Engineer: The target is a putative zinc-finger domain-containing protein, or possibly one domain of it.

Target sequence: MLIRLTCKEAHKIVSEGLDRDLGMFERTRLRLHLSVCDACTNFNGQMQTIRQAMKKMQFQDSPSADN

Starting minibinder: SNPNFFFKEYKKIKEFFIKAFKIIKEEKLNNLSEKEKKELKKNFQQALKAFLGLVVDEAFEQGLTIEEIKEIIKEEFGDEAGKVAIAIFEAAYS

A model of the two together, with the target as the first chain:
């Protein structure tokens, strides 16, 4: 029902997901928002593309490496 | 006791863009093809523009002027990344 995110919340959750695993509730809310918001869908894809390029250049052991 | 600017709420996004900028500036791009380098720079500009638009909208709601917003961007991103962010902002609002 009130699972919807605002665009502001979606931008924040997209950025959180770059550094940590999102919980099931967070992922569900984000996916719902992205299904109806092209701007946030584009932002998410752009951020993921940037992150993948950064990982490829700086290798995989970022500061968030889990052991 | 001031509420902080929206960059505090967006700390992770800001730090991500600063890190990406440093990588692009230092040209540590040898694992990427020329096509991938162009795509990285394009996605960086587009994502940063989208993020700045969000922050600017909230700053206007708080009553900040364009000049105040530029100063905040410079302070939050630092001199080098801030110049790029301000240039993107000015292109959208000039």
């Amino acid at each position: 029902m009130l699972i919807r995110l605002t665009c502001k919340e979606a931008h924040k959750i997209v950025s959180e997901g770059l550094d940590r695993d999102l919980g099931m509730f967070e992922r569900t809310r984000l996916r719902l928002h992205l299904s109806v918001c092209d701007a946030c869908t584009n932002f998410n894809g752009q951020m993921q593309t940037i992150r993948q390029a950064m990982k490829k250049m700086q290798f995989q052991d970022s500061p968030s490496a889990d052991n | 006791s001031n509420p902080n600017f929206f960059f505090k709420e967006y700390k992770k996004i800001k730090e991500f863009f600063i890190k990406a900028f440093k990588i692009i500036k230092e040209e540590k791009l040898n694992n990427l093809s020329e096509k991938e380098k162009k795509e990285l720079k394009k996605n960086f500009q587009q994502a940063l523009k989208a993020f700045l638009g969000l922050v600017v909208d909230e700053a206007f709601e708080q009553g900040l002027t364009i000049e105040e917003i530029k100063e905040i961007i410079k302070e939050e991103f630092g001199d080098e990344a801030g110049k790029v962010a301000i240039a993107i902002f000015e292109a959208a609002y000039s």

Analyst: All structures and outcomes here are computed rather than measured, so real binding may differ.

Engineer: The first mutant makes the binder replacements Lys28Leu and Leu54Tyr. Lys28 grazes target Met57, and Leu54 rests against target Lys8 and His11. Might it bind more poorly?

Analyst: Yes, poorer binding is expected, and the starting design remains the parent sequence. The mutant cannot be placed reliably on the target. Tyrosine may be too bulky there, but either replacement could be responsible.

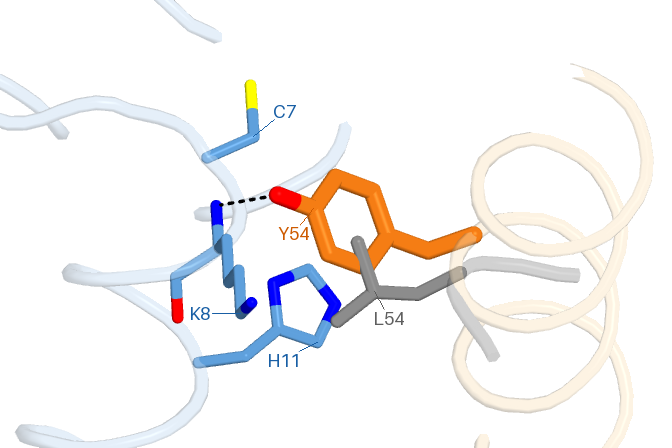
Leu54Tyr beside target Cys7, Lys8 and His11, with the old side chain gray, the new one orange and target residues blue. The close-ups each come from a single predicted structure, whose polar contacts are dashed; some don't hold up in repeat predictions, and the text doesn't count them.

Engineer: Next are Glu9Lys and Ile13Leu. Glu9 forms a salt bridge with target Lys12, and Ile13 touches target Ser15. Suppose I claim this is a better binder. Do you agree?

Analyst: I disagree; it is predicted to bind worse, so neither is kept. Its position is uncertain, though facing one lysine with another plausibly turns attraction into repulsion.

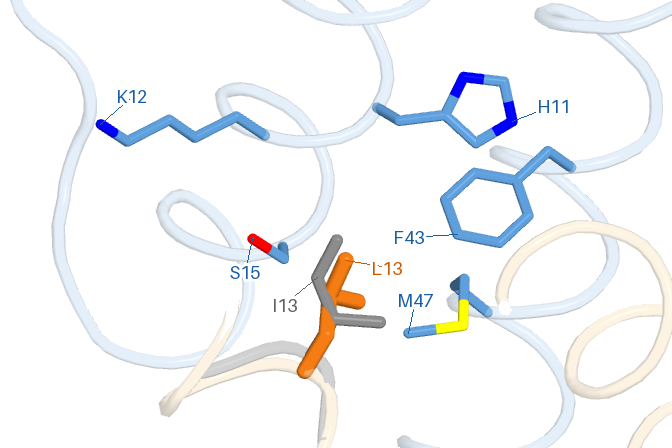
Ile13Leu near target His11, Lys12, Ser15, Phe43 and Met47.

Engineer: Phe17 contacts target Met47, while Glu58 lies against target Lys8 and pairs with its charge. Can Phe17Trp with Glu58Leu be regarded as beneficial?

Analyst: No, the pair is predicted to be highly detrimental and is dropped. No dependable arrangement emerges. Leucine cannot form the salt bridge, and tryptophan may crowd the interface.

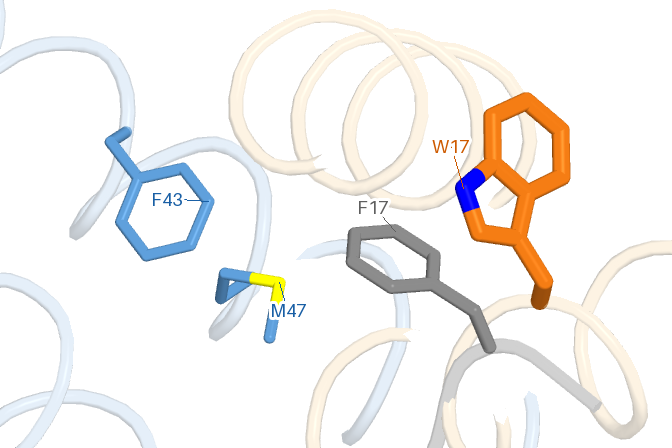
Phe17Trp near target Phe43 and Met47, with the mutant laid onto the earlier design's pose.

Engineer: Ala20 brushes target Ile50 and Met54, and Phe44 just reaches that Ile50. Should I expect Ala20Leu with Phe44Tyr to leave binding intact, or change it?

Analyst: Predicted binding stays about the same, as does the parent sequence. Leu20 settles against both residues, while Tyr44 stays marginal. Other contacts disappear, including binder Glu9's salt bridge, perhaps offsetting the added packing.

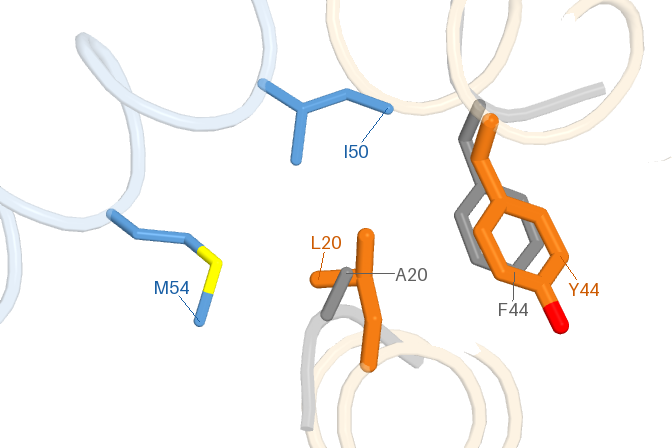
Ala20Leu and Phe44Tyr with target Ile50 and Met54.

Engineer: Binder Lys12 has a salt bridge to target Asp19, and Ile23 touches target Met54. Any binding benefit from Lys12His with Ile23Tyr?

Analyst: Yes, a predicted benefit, and this becomes the parent sequence. His12 lies against target Ser15 and Asp19, hydrogen bonding to the latter. Tyr23 spans target Met54, Met57 and Gln58. Both rings probably cover more surface, though their contributions cannot be separated.

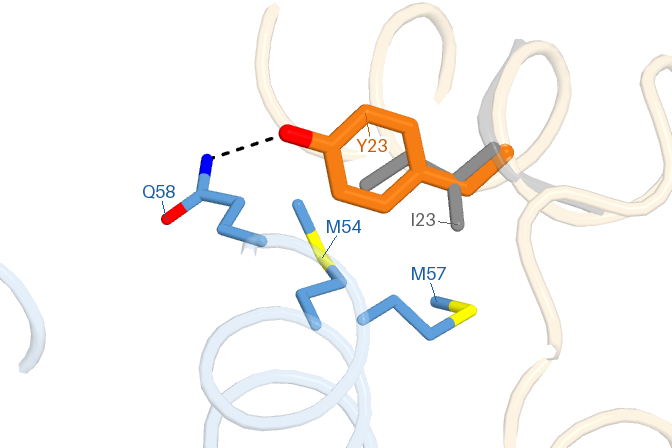
Ile23Tyr with target Met54, Met57 and Gln58.

Engineer: Phe51 skims target Phe43, and Leu54 sits against target Lys8 and His11. Is binding lower or higher after Phe51Tyr with Leu54Lys?

Analyst: Much lower in the prediction, so both are discarded. Tyr51 has no lasting contact, Lys54 retains only His11, and binder Tyr10 leaves target Lys12. A positive charge beside target Lys8 may be unfavorable.

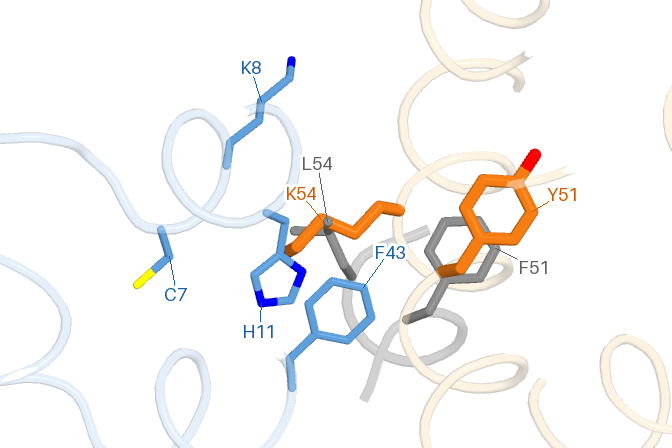
Leu54Lys and Phe51Tyr near target Cys7, Lys8, His11 and Phe43.

Engineer: Asn30 makes no consistent contact with the target. Might the Asn30Ile mutant bind more poorly?

Analyst: No, expected binding is similar, and Asn30 stays. Isoleucine finds no regular partner either, so its hydrophobic surface probably adds nothing.

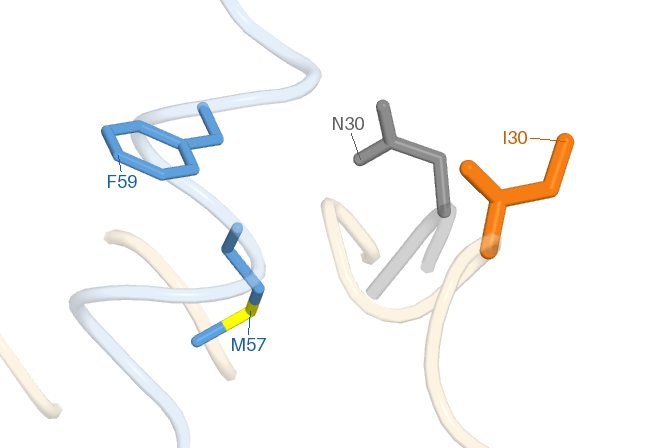
Asn30Ile with target Met57 and Phe59.

Engineer: Leu40 nestles against target Ile50 and Ala53. My claim is that Leu40Glu improves binding. Agree or disagree?

Analyst: Disagree; predicted binding is far worse, so Leu40 stays. The mutant has no reliable placement. Burying a carboxylate against nonpolar side chains would probably cost hydration without supplying a compensating partner.

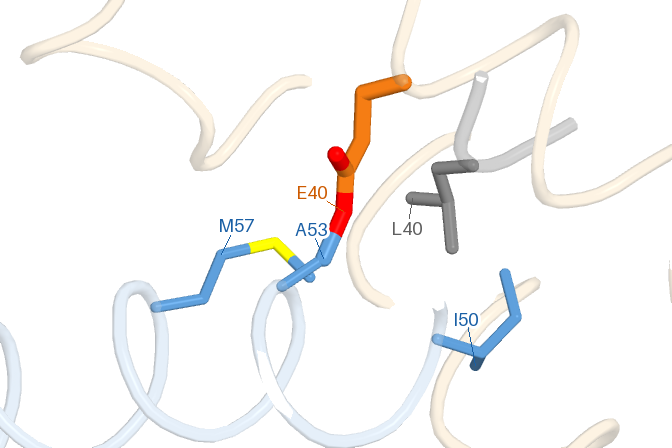
Leu40Glu near target Ile50, Ala53 and Met57.

Engineer: Back to Phe17, which rests on target Met47. Can Phe17Leu be considered helpful?

Analyst: Yes, it is predicted to help and joins the parent sequence. Leu17 only grazes target Met47 and Ile50, but binder His12 now reaches target Glu16. Binder Ile13 gains target Phe43 and a backbone hydrogen bond to target Ser15, although the hydrogen bond between the two chains' Gln46 residues is lost. A smaller side chain may let the first helix seat more closely.

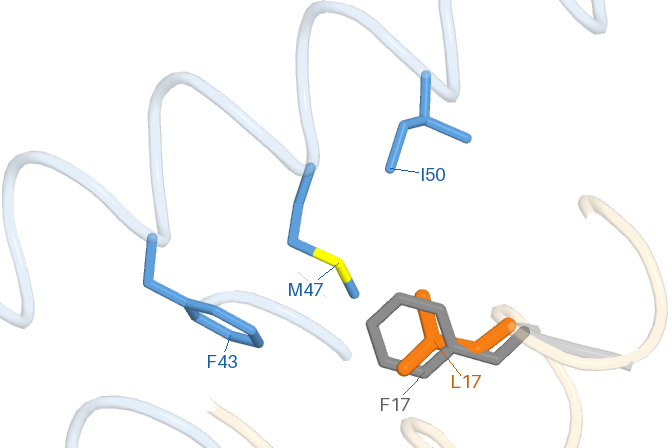
Phe17Leu with target Phe43, Met47 and Ile50.

Engineer: Leu29 leans on target Met57, while Glu75 has no stable target contact. Would Leu29Phe with Glu75Lys preserve binding or change it?

Analyst: Change it for the better, by prediction, and both carry forward. Phe29 touches Met57 only lightly, Lys75 has no steady partner, and binder Leu40 gains contact with Met57. These contacts do not clearly explain the improvement.

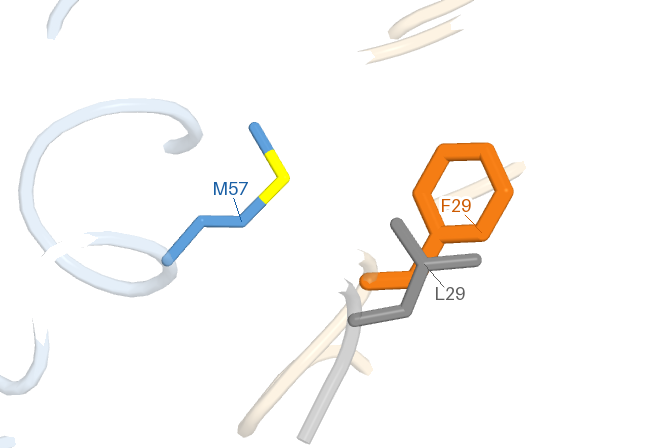
Leu29Phe with target Met57.

Engineer: Lys19 now only brushes target Met54. Asn31 touches target Lys56 and hydrogen bonds to its backbone. Any benefit from Lys19Leu with Asn31Lys?

Analyst: Yes, there is an expected benefit, and both enter the parent sequence. Leu19 sits against Met54, a good nonpolar match, while Lys31 gives up Lys56 and grazes target Gln60. Binder Lys28 gains target Met57 and a salt bridge to target Asp61, and binder Glu36 packs against Lys56. Either replacement could underlie the gain.

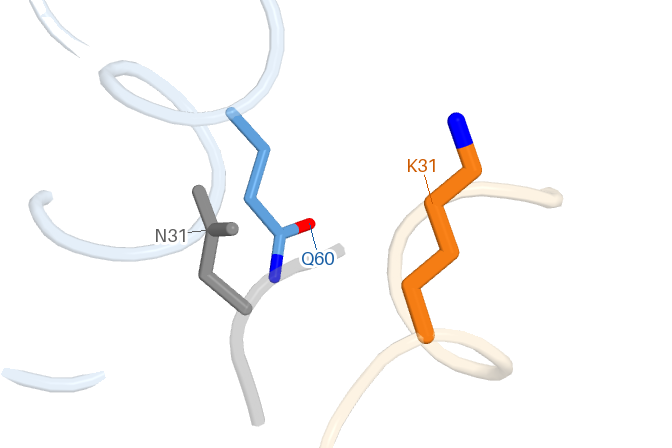
Asn31Lys near target Gln60, with the old binder laid onto the new pose.

Engineer: In this parent sequence, Glu9 lies along target Lys12 and Phe29 against target Met57. Is binding lower or higher after Glu9Asp with Phe29Leu?

Analyst: It is computed to be lower, so neither is retained. Leu29 still meets Met57, but Asp9 scarcely reaches Lys12. Binder Tyr10 also loses that lysine, and binder Lys28 loses its salt bridge. Aspartate may be too short.

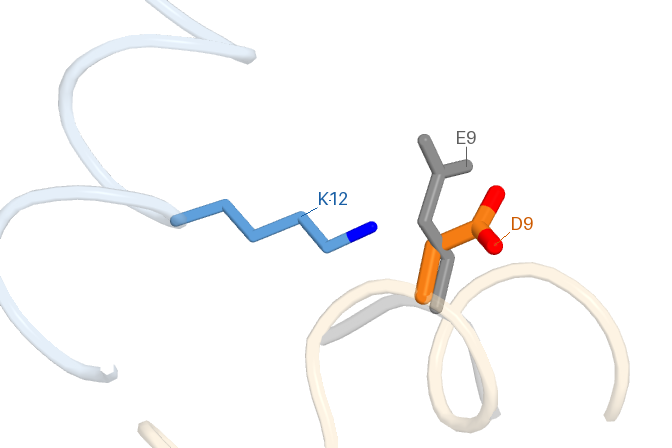
Glu9Asp with target Lys12.

Engineer: Phe16 is surrounded by target Leu18, Met47, Ile50, Arg51 and Met54, and Glu39 touches target Thr49. Might Phe16Tyr with Glu39Asp weaken binding?

Analyst: No, modelled binding is similar, and the parent sequence stands. Tyr16 keeps all those neighbors except Arg51, while Asp39 only skims Thr49. Retaining the aromatic ring probably preserves most of the packing.

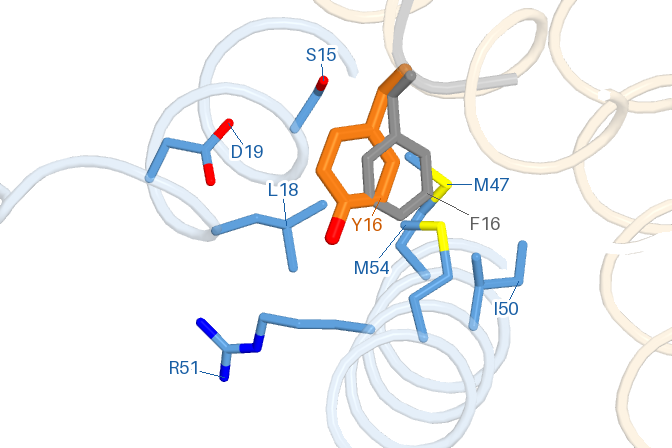
Phe16Tyr among target Leu18, Met47, Ile50, Arg51 and Met54.

Engineer: Take Leu54Phe alone, where leucine contacts target Lys8 and His11. I claim it beats the parent sequence. Do you agree?

Analyst: No, it is predicted to bind worse, and Leu54 stays. Phe54 keeps both contacts and adds target Cys7, but binder Glu39 loses target Thr49. The ring may shift the helix they share; touching more residues need not mean a better fit.

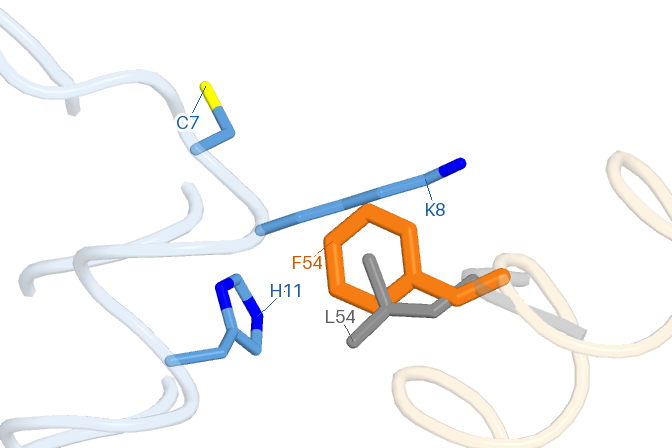
Leu54Phe with target Cys7, Lys8 and His11.

Engineer: Can Glu9Asp by itself be regarded as beneficial, given that Glu9 rests against target Lys12?

Analyst: No, it is predicted to be detrimental and is set aside. Asp9 again hardly reaches Lys12. Binder Lys31 gains contact with target Gln60, while binder Glu39 loses target Thr49. The charge is unchanged, so length probably matters. This replacement could also explain the earlier loss alongside Phe29Leu.

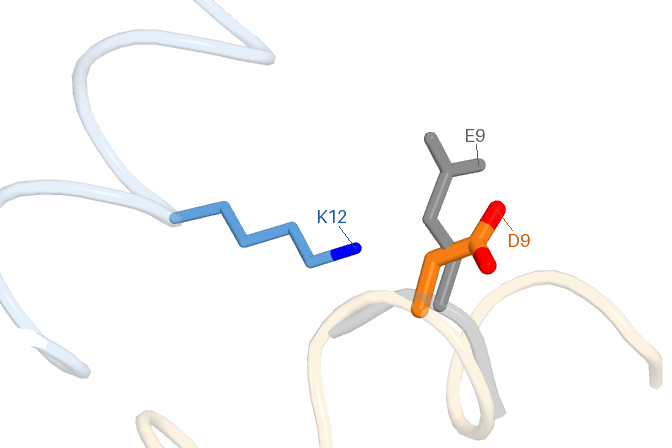
Glu9Asp beside target Lys12.

Engineer: Phe16 occupies the patch around target Met47 and Ile50, and Leu54 meets target Lys8 and His11. Should Phe16Leu with Leu54Phe leave binding intact, or change it?

Analyst: Expect a large change for the worse, so neither carries forward. Both keep their neighbors, but binder His12's hydrogen bonding to target Ser15 rearranges, and binder Tyr10 trades Lys8 for His11. The predicted loss exceeds that of Leu54Phe alone, suggesting leucine fills the patch at position 16 less well than an aromatic ring.

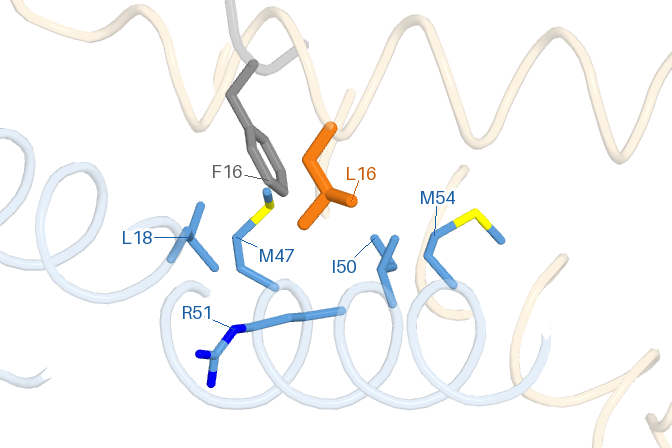
Phe16Leu among target Leu18, Met47, Ile50, Arg51 and Met54.

Engineer: His12 hydrogen bonds to target Ser15 and Asp19 and touches target Glu16. Phe89 has no persistent target contact. Any benefit from His12Gly with Phe89Leu?

Analyst: None; the pair is a large predicted liability and is dropped. Gly12 offers only a backbone hydrogen bond to Ser15, and binder Glu15 now lies near target Asp19, a like charge. Losing the histidine is a likely cause, though Leu89, still without target contacts, could affect the binder's fold.

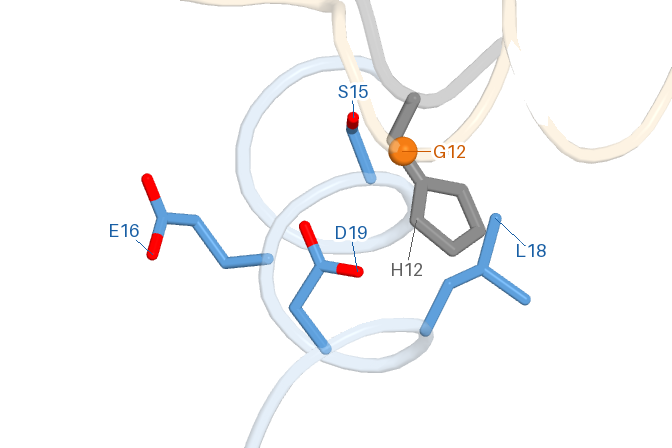
His12Gly with target Ser15, Glu16, Leu18 and Asp19.

Engineer: His12 has those same partners, and binder Gln46 touches and hydrogen bonds to target Gln46. Is binding lower or higher after His12Ser with Gln46Tyr?

Analyst: Far lower by prediction, so the parent sequence is unchanged. Ser12 bonds to target Ser15 but misses Glu16 and Asp19. Tyr46 keeps the contact without the hydrogen bond, and binder Lys28 loses its salt bridge. Serine may be too short to span the site, though Tyr46 could share the blame.

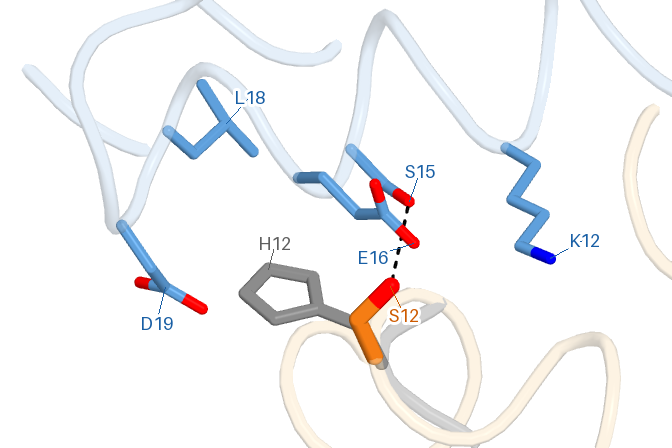
His12Ser with target Lys12, Ser15, Glu16, Leu18 and Asp19.

Engineer: Which design is best overall?

Analyst: The one carrying Lys12His, Phe17Leu, Lys19Leu, Ile23Tyr, Leu29Phe, Asn31Lys and Glu75Lys. It is predicted to bind far better than the start, with a confidently modelled interface.

Final sequence: SNPNFFFKEYKHIKEFLILAFKYIKEEKFNKLSEKEKKELKKNFQQALKAFLGLVVDEAFEQGLTIEEIKEIIKKEFGDEAGKVAIAIFEAAYS

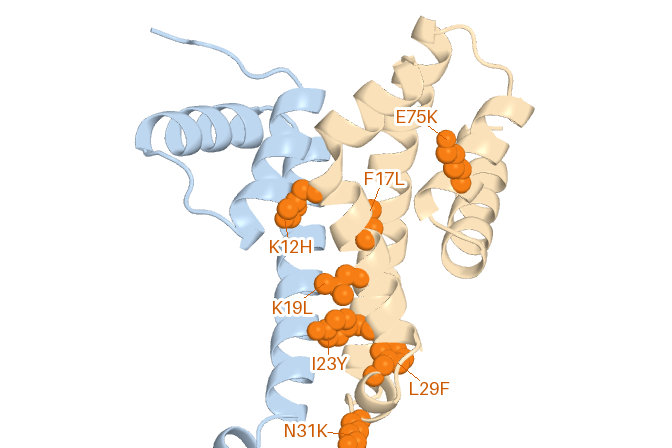
The whole final complex, with the target pale blue, the binder pale orange and side chains that differ from the start as orange spheres.

Engineer: What does this target want from a binder?

Analyst: The predictions favor nonpolar cover for target Met47, Ile50, Met54 and Met57: an aromatic ring at binder position 16, leucines at 19 and 40, and Tyr23. Leucine is preferred to phenylalanine at binder positions 17 and 54.

Around that core, they favor polar side chains with enough reach. Binder His12 links target Ser15 and Asp19, and Glu9 lies against target Lys12. Binder Glu58, Glu36 and Lys28 pair with target Lys8, Lys56 and Asp61, respectively. Several of these preferences rest on paired replacements or modelled contacts alone.

The predictions argue against a negative charge at binder position 40, a shorter acid at 9 and, less certainly, tiny side chains at 12, lysine at 9 or 54, and extra bulk at 17.